User: The target is poly(A) polymerase from Bacillota.

Target sequence: MKLSNIDQVNEFLNVVKECKGDVYLTSPQGDKFNLKSNFSQYIAMGALLGNHGDDLELWCDDKEDEARFLNFFNKHPEV

Starting antibody Fv, numbered sequentially along each chain: VH: QVQLVQSGAEVKKPGASVKVSCKAFGYTFTDYIIHWVRQAPGQGLEWVGWISPKRGYTNYAQKFQGRVTMTRDTSISTAYMELSRLRSDDTAVYYCARSDEEVKGMDIWGQGTMVTVSS VL: DIQMTQSPSSVSASVGDRVTIACRASESVSDKLNWYQQRPGKAPQLLIYAASTLQSGVPSRFSGSGSGTDFTLTINSLQPEDFATYYCQQDYFGLVTFGGGTKLEIK

In silico complex, binder last:
Amino acid sequence: MKLSNIDQVNEFLNVVKECKGDVYLTSPQGDKFNLKSNFSQYIAMGALLGNHGDDLELWCDDKEDEARFLNFFNKHPEV
Amino acid sequence: QVQLVQSGAEVKKPGASVKVSCKAFGYTFTDYIIHWVRQAPGQGLEWVGWISPKRGYTNYAQKFQGRVTMTRDTSISTAYMELSRLRSDDTAVYYCARSDEEVKGMDIWGQGTMVTVSS
Amino acid sequence: DIQMTQSPSSVSASVGDRVTIACRASESVSDKLNWYQQRPGKAPQLLIYAASTLQSGVPSRFSGSGSGTDFTLTINSLQPEDFATYYCQQDYFGLVTFGGGTKLEIK
């Protein structure tokens, strides 16, 4: 998952704010970045916008929250 | 007391590399991001990048991609910035600065390291 | 990249004056806007973070306001030690940009 600009960051984080449960980005090395934590959010957004080569994947603790991201991914198929 | 202490001034020729160190005192090094910011003589502040010391994640300004490498040694609470293929317009004071885990700005700055690139 | 435009580039004022410095972002940065003071020959010092929150130990004559794209630093009752250059800085999730700076000269 890779973001291209600040508008995508804003849209993505707005969906995160609507989530009922915790939302994570996970790395292949097993790191979890809780997107409801400011520090983890800072690191994760920097990685998604940067050229670090990590593939970060979205994980929702609440399965109902997964559907909230469908509009975002449909609007941004390159993500 | 909380402070960042940087390595001394460097004089380099074009095409060389420089590595500046930044040693942290008085706080838990791995809890804070370290930024590198430079200032050419008579000019404004320019962000170079940051490193998260805990796992070594980095983010570099586009201008420096491919020329800068930021590393750290957590056993001695020290961050490093290496800039390669130096040119005269890299002449600047290079600062390290920390930002806290709530990202409340760069609250502690090192004293700066002058890097002069001249033929 | 987000461009940060500061105005004015320099200002001359008297002790006791109220000084206002503006900073404009090319895109919304929410409240992720910080202000720094840099005295000649010294490293910058954080004054304000999150647009309006004073850093610990900063005098109450400093204040910040704004959100989104338009931000203001205000110094009420200017003191001789406020002679410095002031920088705004956005930090929208790890993409850091500084403004060009505003040099404050005290008459």
């Amino acid at each position: 998952m890779k973001l291209s600009n600040i508008d995508q960051v804003n849209e993505f984080l707005n969906v995160v704010k609507e989530c009922k449960g915790d939302v994570y980005l996970t790395s292949p090395q097993g790191d979890k970045f809780n997107l409801k934590s400011n520090f983890s959010q800072y690191i994760a957004m920097g990685a998604l916008l940067g050229n670090h080569g990590d593939d970060l994947e979205l994980w929702c603790d609440d399965k109902e929250d997964e559907a909230r991201f469908l509009n975002f991914f449909n609007k941004h198929p390159e993500v | 007391q909380v402070q960042l202490v940087q390595s001394g001034a460097e004089v380099k020729k074009p095409g060389a590399s420089v590595k500046v160190s930044c040693k942290a005192f008085g706080y838990t090094f791995t809890d804070y991001i370290i930024h590198w910011v430079r200032q050419a003589p008579g000019q404004g502040l320019e962000w170079v990048g940051w490193i998260s010391p805990k796992r070594g994640y980095t983010n570099y300004a586009q201008k420096f991609q491919g020329r800068v490498t930021m590393t750290r040694d957590t056993s001695i609470s020290t961050a490093y910035m290496e800039l390669s293929r130096l040119r005269s317009d890299d002449t600047a004071v290079y600062y390290c600065a920390r930002s806290d885990e709530e990202v409340k700005g760069m609250d502690i700055w090192g004293q700066g390291t002058m890097v002069t690139v001249s033929s | 990249d987000i461009q940060m435009t500061q105005s004015p580039s320099s200002v001359s004022a008297s002790v006791g004056d109220r000084v206002t410095i503006a900073c404009r972002a090319s895109e919304s940065v929410s409240d992720k806007l910080n202000w720094y003071q840099q005295r000649p020959g010294k490293a910058p010092q954080l004054l304000i973070y999150a647009a309006s929150t004073l850093q610990s130990g900063v005098p109450s004559r400093f204040s910040g306001s704004g959100s989104g794209t338009d931000f203001t630093l205000t110094i009420n009752s200017l003191q001789p030690e406020d002679f410095a250059t002031y920088y705004c800085q956005q930090d929208y999730f790890g993409l850091v940009t500084f403004g060009g700076g505003t040099k404050l000269e005290i008459k």

Model: Every structure and binding outcome here is a prediction drawn from a modeled interface, not a measurement.

User: What happens with heavy V103→M / light G94→D / light V96→W?

Model: This mutant ranks far lower than the starting design, which stays. Originally heavy V103 rests against target Y42, while light G94 and V96 graze the same ring. Enlarging all three may crowd it, but the mutant has no reliable modeled placement, so the cause is uncertain.

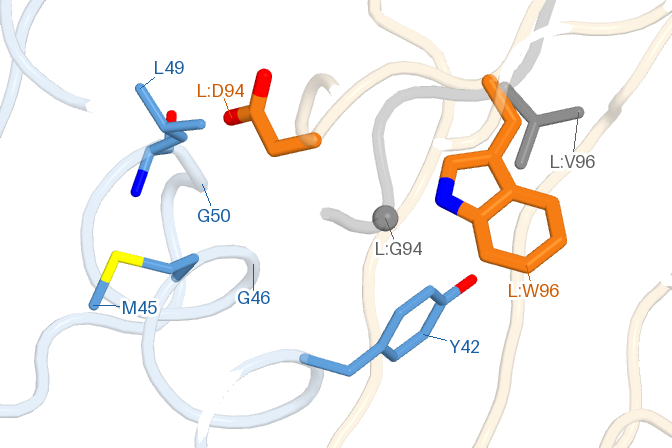
Light G94→D / V96→W overlaid on the earlier pose near target Y42, M45 and L49, with old side chains gray, new ones orange and target residues blue. Each close-up shows one of several predicted models, with close polar atoms joined by dashes; the text follows the consensus of the predictions, so the two can differ.

User: What about heavy R55→Y / heavy N59→H / light L95→M?

Model: Predicted affinity is higher, making this the best design so far. Heavy Y55 gives up arginine's salt bridge to target D31 but lies against D31, F33 and I43. Heavy H59 meets target L49 and G50, where asparagine made little contact, and light M95 keeps target L49 while reaching I6. Heavy Q65 also gains a hydrogen bond to target N51. Broader nonpolar contact may explain the gain, though no single mutation can be credited.

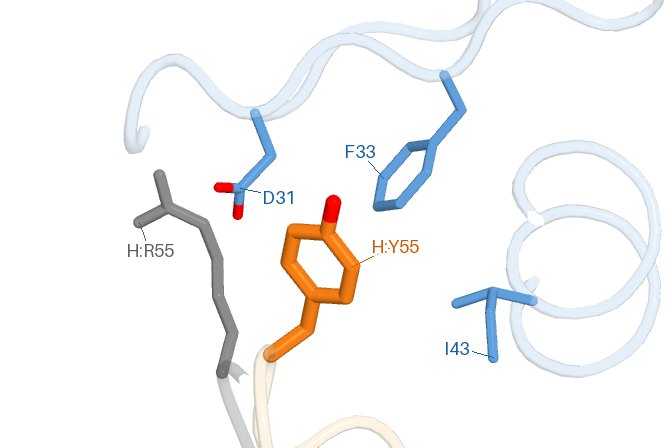
Heavy R55→Y beside target D31, F33 and I43.

User: From there, what does heavy Y55→A do?

Model: The ranking is about the same, and tyrosine stays. Alanine loses target F33 and I43 and only brushes D31, but heavy S52 picks up target I43 and heavy Y57 settles against target D31. The ring seems dispensable, perhaps because its neighbors compensate.

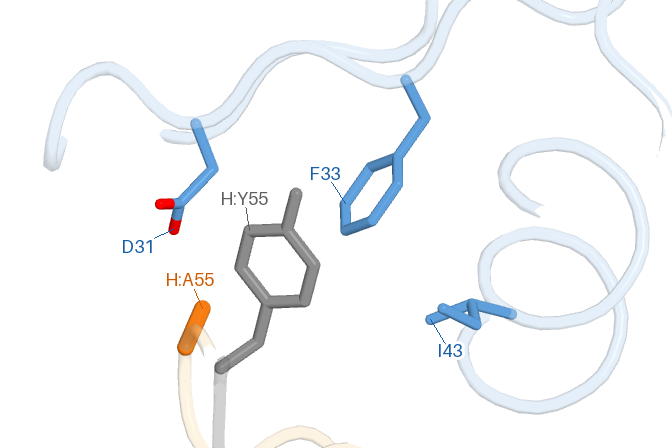
Heavy Y55→A with target D31, F33 and I43.

User: And light E27→I / F93→M?

Model: Predicted binding is essentially unchanged, so neither is kept. Light I27 still touches target I6 and removes a negative charge near target D7, while light I2 loses its contact with I6. Light M93 covers the same target residues as phenylalanine, V9, L13, Q41 and M45, suggesting that this patch accepts a flexible hydrophobic side chain too.

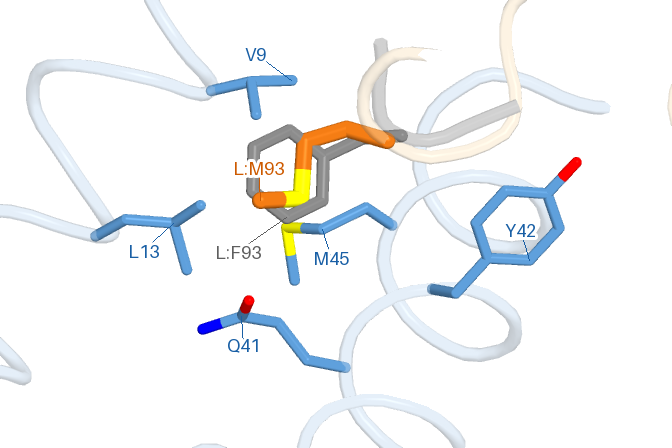
Light F93→M among target V9, L13, Q41, Y42 and M45.

User: How does heavy H59→I / light M95→Y fare?

Model: It ranks lower than the best design so far. Heavy I59 keeps target L49 but trades G50 for G46, and light Y95 still reaches target I6 and L49. Nearby, heavy Q65 loses its hydrogen bond to target N51, and light I2 and E27 leave target I6. The new shapes may disturb their neighbors' fit.

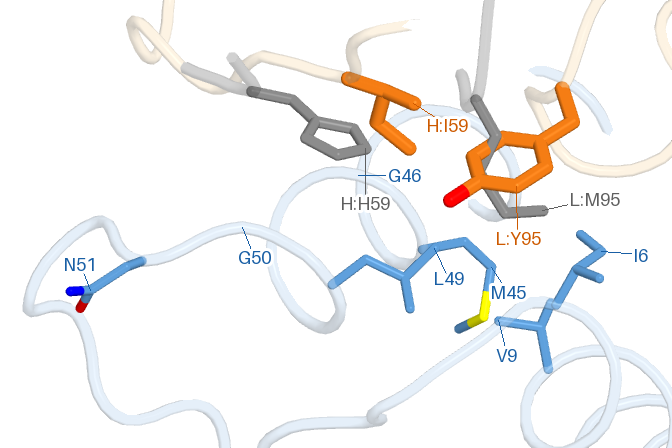
Heavy H59→I / light M95→Y near target I6, G46, L49, G50 and N51.

User: What comes of heavy Y55→V / G56→Y?

Model: The pair is predicted to diminish binding and is dropped. Heavy V55 retains target D31 and F33 but loses I43, while heavy Y56, like glycine, hardly reaches target H52. Since alanine is tolerated at heavy 55, losing glycine's backbone flexibility is a plausible cause, although valine's branched shape could also matter.

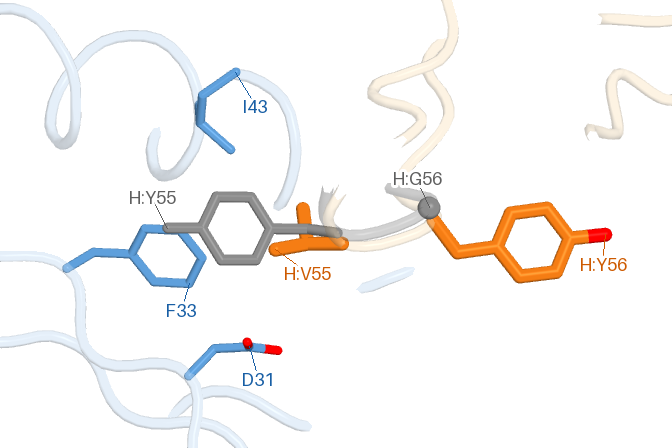
Heavy Y55→V / G56→Y with target D31, F33 and I43.

User: What about heavy V103→P?

Model: The calculation favors it, and proline joins the best design so far. Like valine, it sits against target Y42. Heavy Y57 gains contact with target I43, while heavy E101 stops leaning on target F39. These contacts do not clearly explain the gain; proline may steady the heavy CDR3 loop in a suitable shape.

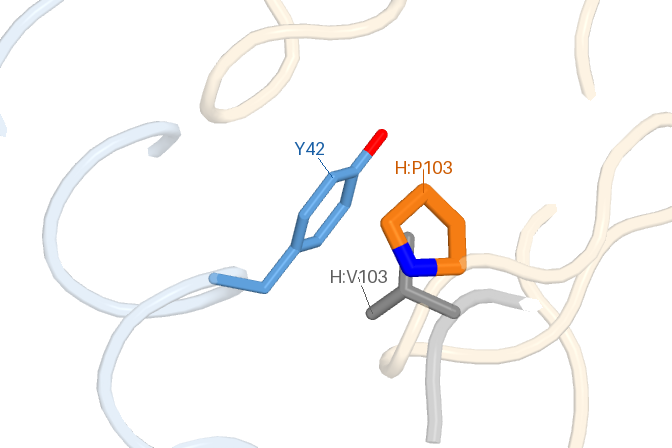
Heavy V103→P next to target Y42.

User: How does heavy T58→Q / light D91→E compare?

Model: Predicted affinity is far lower, so both are discarded. Heavy T58 hydrogen-bonds to target N51 through its backbone and side chain, and also makes a backbone hydrogen bond with target H52. Glutamine loses this network. Light E91 keeps aspartate's hydrogen bond to target Y42 but not its close packing, and light Y92 and F93 lose packing with target N10 and V9, respectively. The lost network is a likely contributor, though the mutations are not separated.

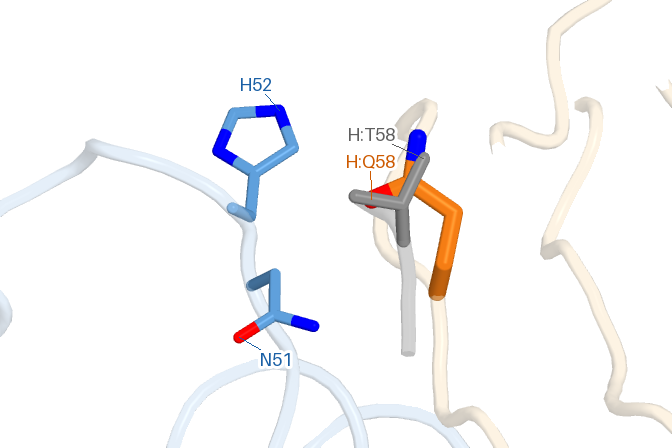
Heavy T58→Q beside target N51 and H52.

User: And heavy W50→Y / light E27→M?

Model: This ranks about level with the best design so far, which stays. Heavy W50 presses against target Y42 and G46, whereas the smaller tyrosine only skims them and A47. Light F93 gains contact with target Y42, possibly compensating. Light M27 keeps target I6 and removes the like charge near D7, without evident benefit.

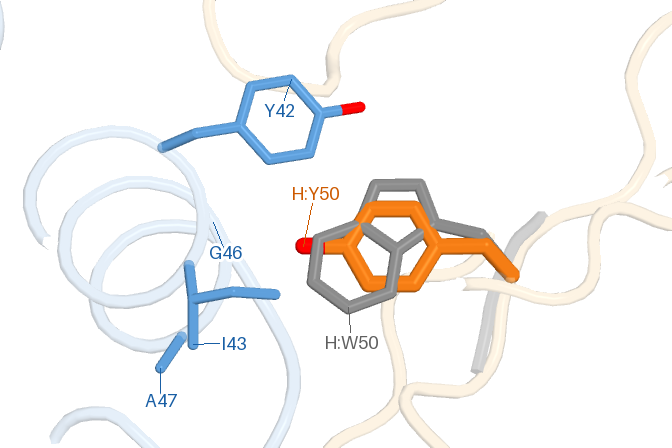
Heavy W50→Y near target Y42, I43, G46 and A47.

User: What of heavy I33→L / heavy W50→Y / light E27→M?

Model: Predicted affinity hardly moves, and nothing is carried forward. Heavy L33 touches target Y42 and I43, as isoleucine does. Heavy Y50 again makes only glancing contact, and light M27 stays on target I6. Light Y92 loses its packing against target N10, but the interface is otherwise similar.

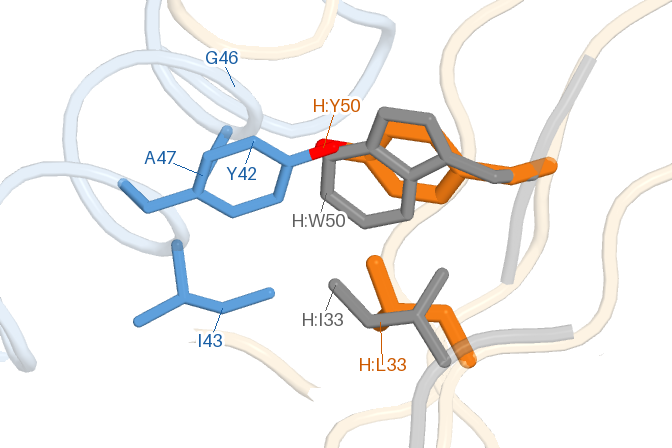
Heavy I33→L / W50→Y with target Y42, I43, G46 and A47.

User: And heavy I33→L / W50→Y, leaving light E27 in place?

Model: This pair is predicted to boost binding and becomes part of the best design so far. Heavy L33 keeps target Y42 but releases I43, heavy Y50 touches the target more lightly than tryptophan, and light F93 gains target Y42. The pair may improve the fit around that ring. The previous mutant differs only by light E27→M, so glutamate appears preferable here despite its proximity to target D7, for reasons the contacts leave unclear.

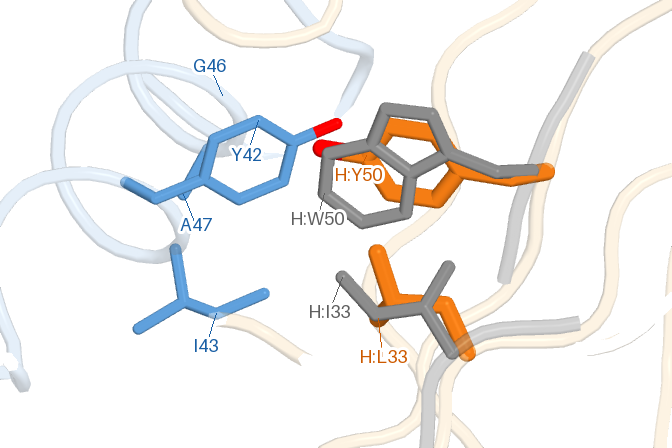
Heavy I33→L / W50→Y beside target Y42, I43, G46 and A47.

User: What does heavy T58→Y / light M95→V do?

Model: It is strongly disfavored by the calculation and is set aside. Heavy Y58 keeps a backbone hydrogen bond with target N51 but loses the rest of threonine's network. The shorter light V95 loses target L49 and scarcely reaches I6. The antibody shifts, bringing heavy H35 and Y50 against target Y42 while heavy Y60 and Q65 leave target N51. The new contacts apparently cannot offset the losses.

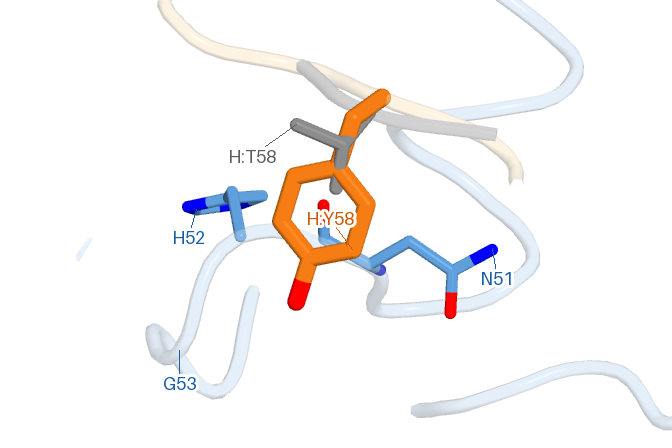
Heavy T58→Y near target N51, H52 and G53, with the earlier antibody overlaid on the new pose.

User: How about heavy Y50→E / light S28→V / light Y92→H?

Model: The mutant ranks far lower and is not kept. Beforehand, light Y92 lies against target I6 and N10 and hydrogen-bonds to N10, while heavy Y50 and light S28 make only marginal contact. No dependable arrangement emerges afterward. A charge near target Y42 or a smaller ring at light 92 could each be costly.

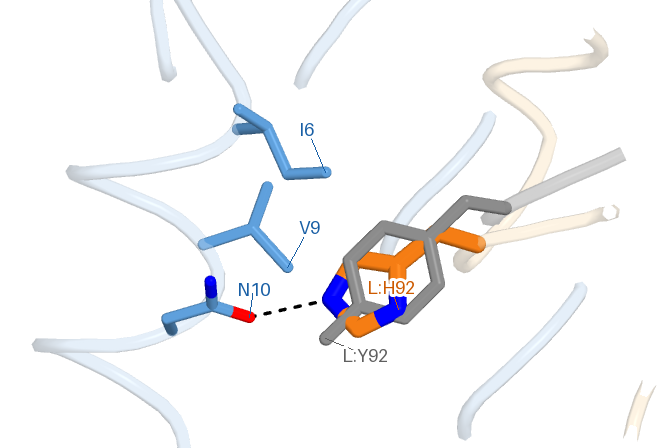
Light Y92→H with target I6, V9 and N10.

User: What happens with heavy Y57→V / heavy E101→K / light Y92→R?

Model: Predicted binding falls sharply, leaving the best design so far unchanged. Heavy Y57 normally hydrogen-bonds to target D31 and contacts F33, A47 and H52. Heavy E101 touches target I43, and light Y92 holds target I6 and N10. The mutations remove both rings and add positive charge, but the complex cannot be modeled with confidence, so their effects remain unresolved.

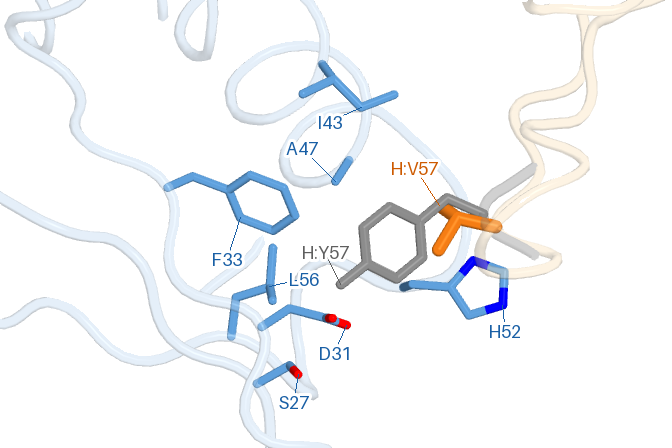
Heavy Y57→V overlaid on the earlier pose near target D31, F33, A47 and H52.

User: And light Y92→T by itself?

Model: Predicted affinity is far lower, so tyrosine stays. Threonine still touches target I6 but loses both packing and hydrogen bonding with N10. Across the interface, heavy T58 loses its backbone hydrogen bonds with target N51, and heavy Y60 also leaves N51. This isolates light 92 as important: tyrosine's reach probably helps seat the whole antibody, which threonine's hydroxyl on a short side chain cannot do.

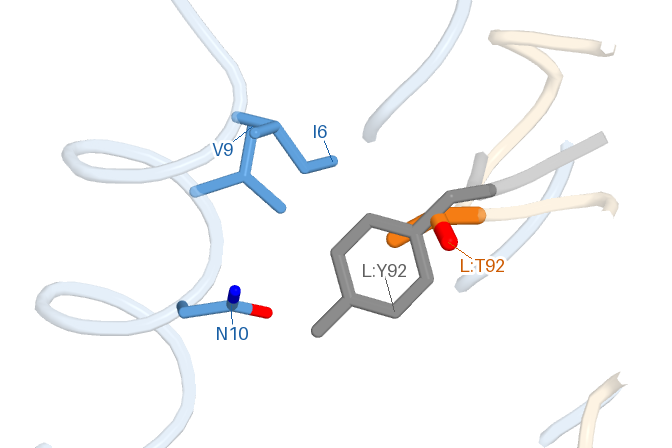
Light Y92→T beside target I6, V9 and N10.

User: What about heavy S52→N / heavy H59→I / light F93→N?

Model: The calculation strongly disfavors this set, and it is dropped. Before mutation, light F93 spans target V9, L13, Q41, Y42 and M45, heavy H59 meets target L49 and G50, and heavy S52 grazes target I43. The mutant's placement is too uncertain to give new contacts. Polar asparagine probably suits light F93's largely hydrophobic patch poorly, though heavy H59→I also appears in an earlier disfavored mutant.

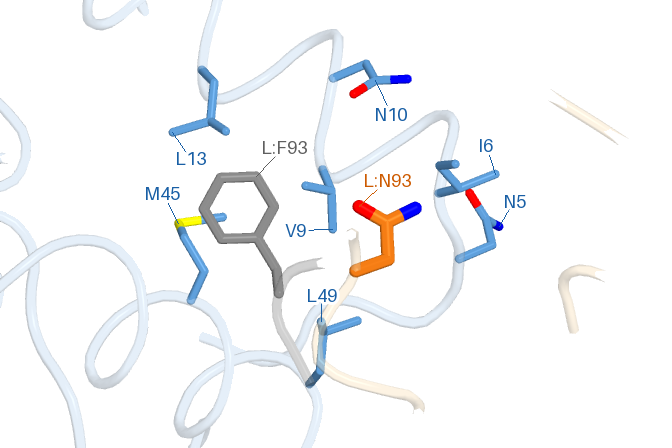
Light F93→N overlaid on the earlier pose near target V9, L13 and M45.

User: How does heavy Y50→H / heavy P103→W / light M95→F fare?

Model: It ranks far below the best design so far. Heavy H50 loses even tyrosine's faint contact, heavy W103 replaces proline against target Y42, and light F95 keeps target L49 but exchanges I6 for G46. Light Y92 also loses packing with target N10. The bulkier rings may distort the fit, though no mutation is isolated.

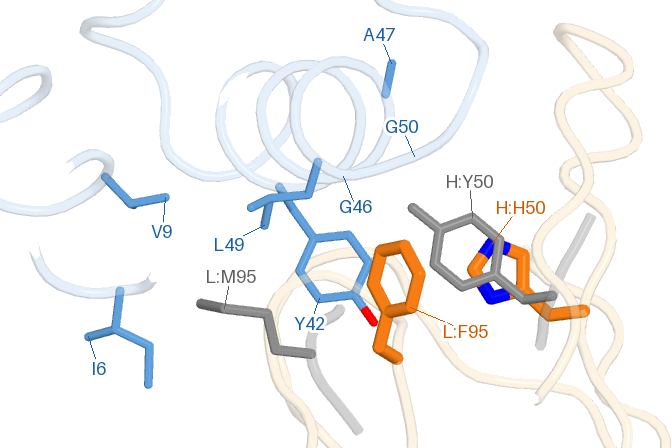
Heavy Y50→H / light M95→F near target I6, Y42, G46 and L49.

User: Which design is best overall?

Model: The one carrying heavy I33→L / W50→Y / R55→Y / N59→H / V103→P and light L95→M. It ranks far higher than the start, with moderate confidence in its predicted interface.

Final sequence: VH: QVQLVQSGAEVKKPGASVKVSCKAFGYTFTDYLIHWVRQAPGQGLEWVGYISPKYGYTHYAQKFQGRVTMTRDTSISTAYMELSRLRSDDTAVYYCARSDEEPKGMDIWGQGTMVTVSS VL: DIQMTQSPSSVSASVGDRVTIACRASESVSDKLNWYQQRPGKAPQLLIYAASTLQSGVPSRFSGSGSGTDFTLTINSLQPEDFATYYCQQDYFGMVTFGGGTKLEIK

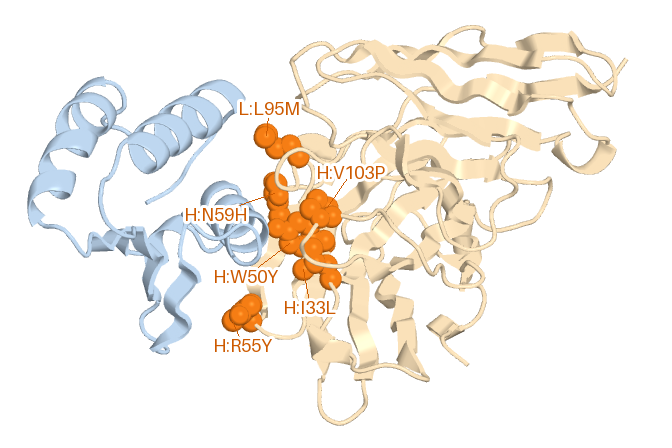
The whole final complex, with the target pale blue, the antibody pale orange and side chains that differ from the start as orange spheres.

User: What does this target want from a binder?

Model: The predictions favor hydrophobic coverage of its helices, supported by well-placed hydrogen bonds. The clearest preferences are tyrosine at light 92, reaching target I6 and N10, and proline at heavy 103, against target Y42. Around that target tyrosine, heavy L33 and Y50 are favored as a pair, while light D91 supplies a hydrogen bond.

Combined mutations give less direct support to a large hydrophobic side chain at light 93 for target V9, L13 and M45, and to methionine at light 95 for target I6 and L49. They likewise support heavy Y57 at target D31 and F33, heavy T58 bonding with target N51 and H52, and heavy H59 at target L49 and G50. Heavy 55 accepts tyrosine or alanine.

The predictions disfavor shortening light Y92 to threonine, as well as combinations that enlarge heavy G56 or T58, make light 93 polar, or crowd target Y42 with bulk or new charge. Removing the charge of light E27 shows no predicted benefit in the combinations tried.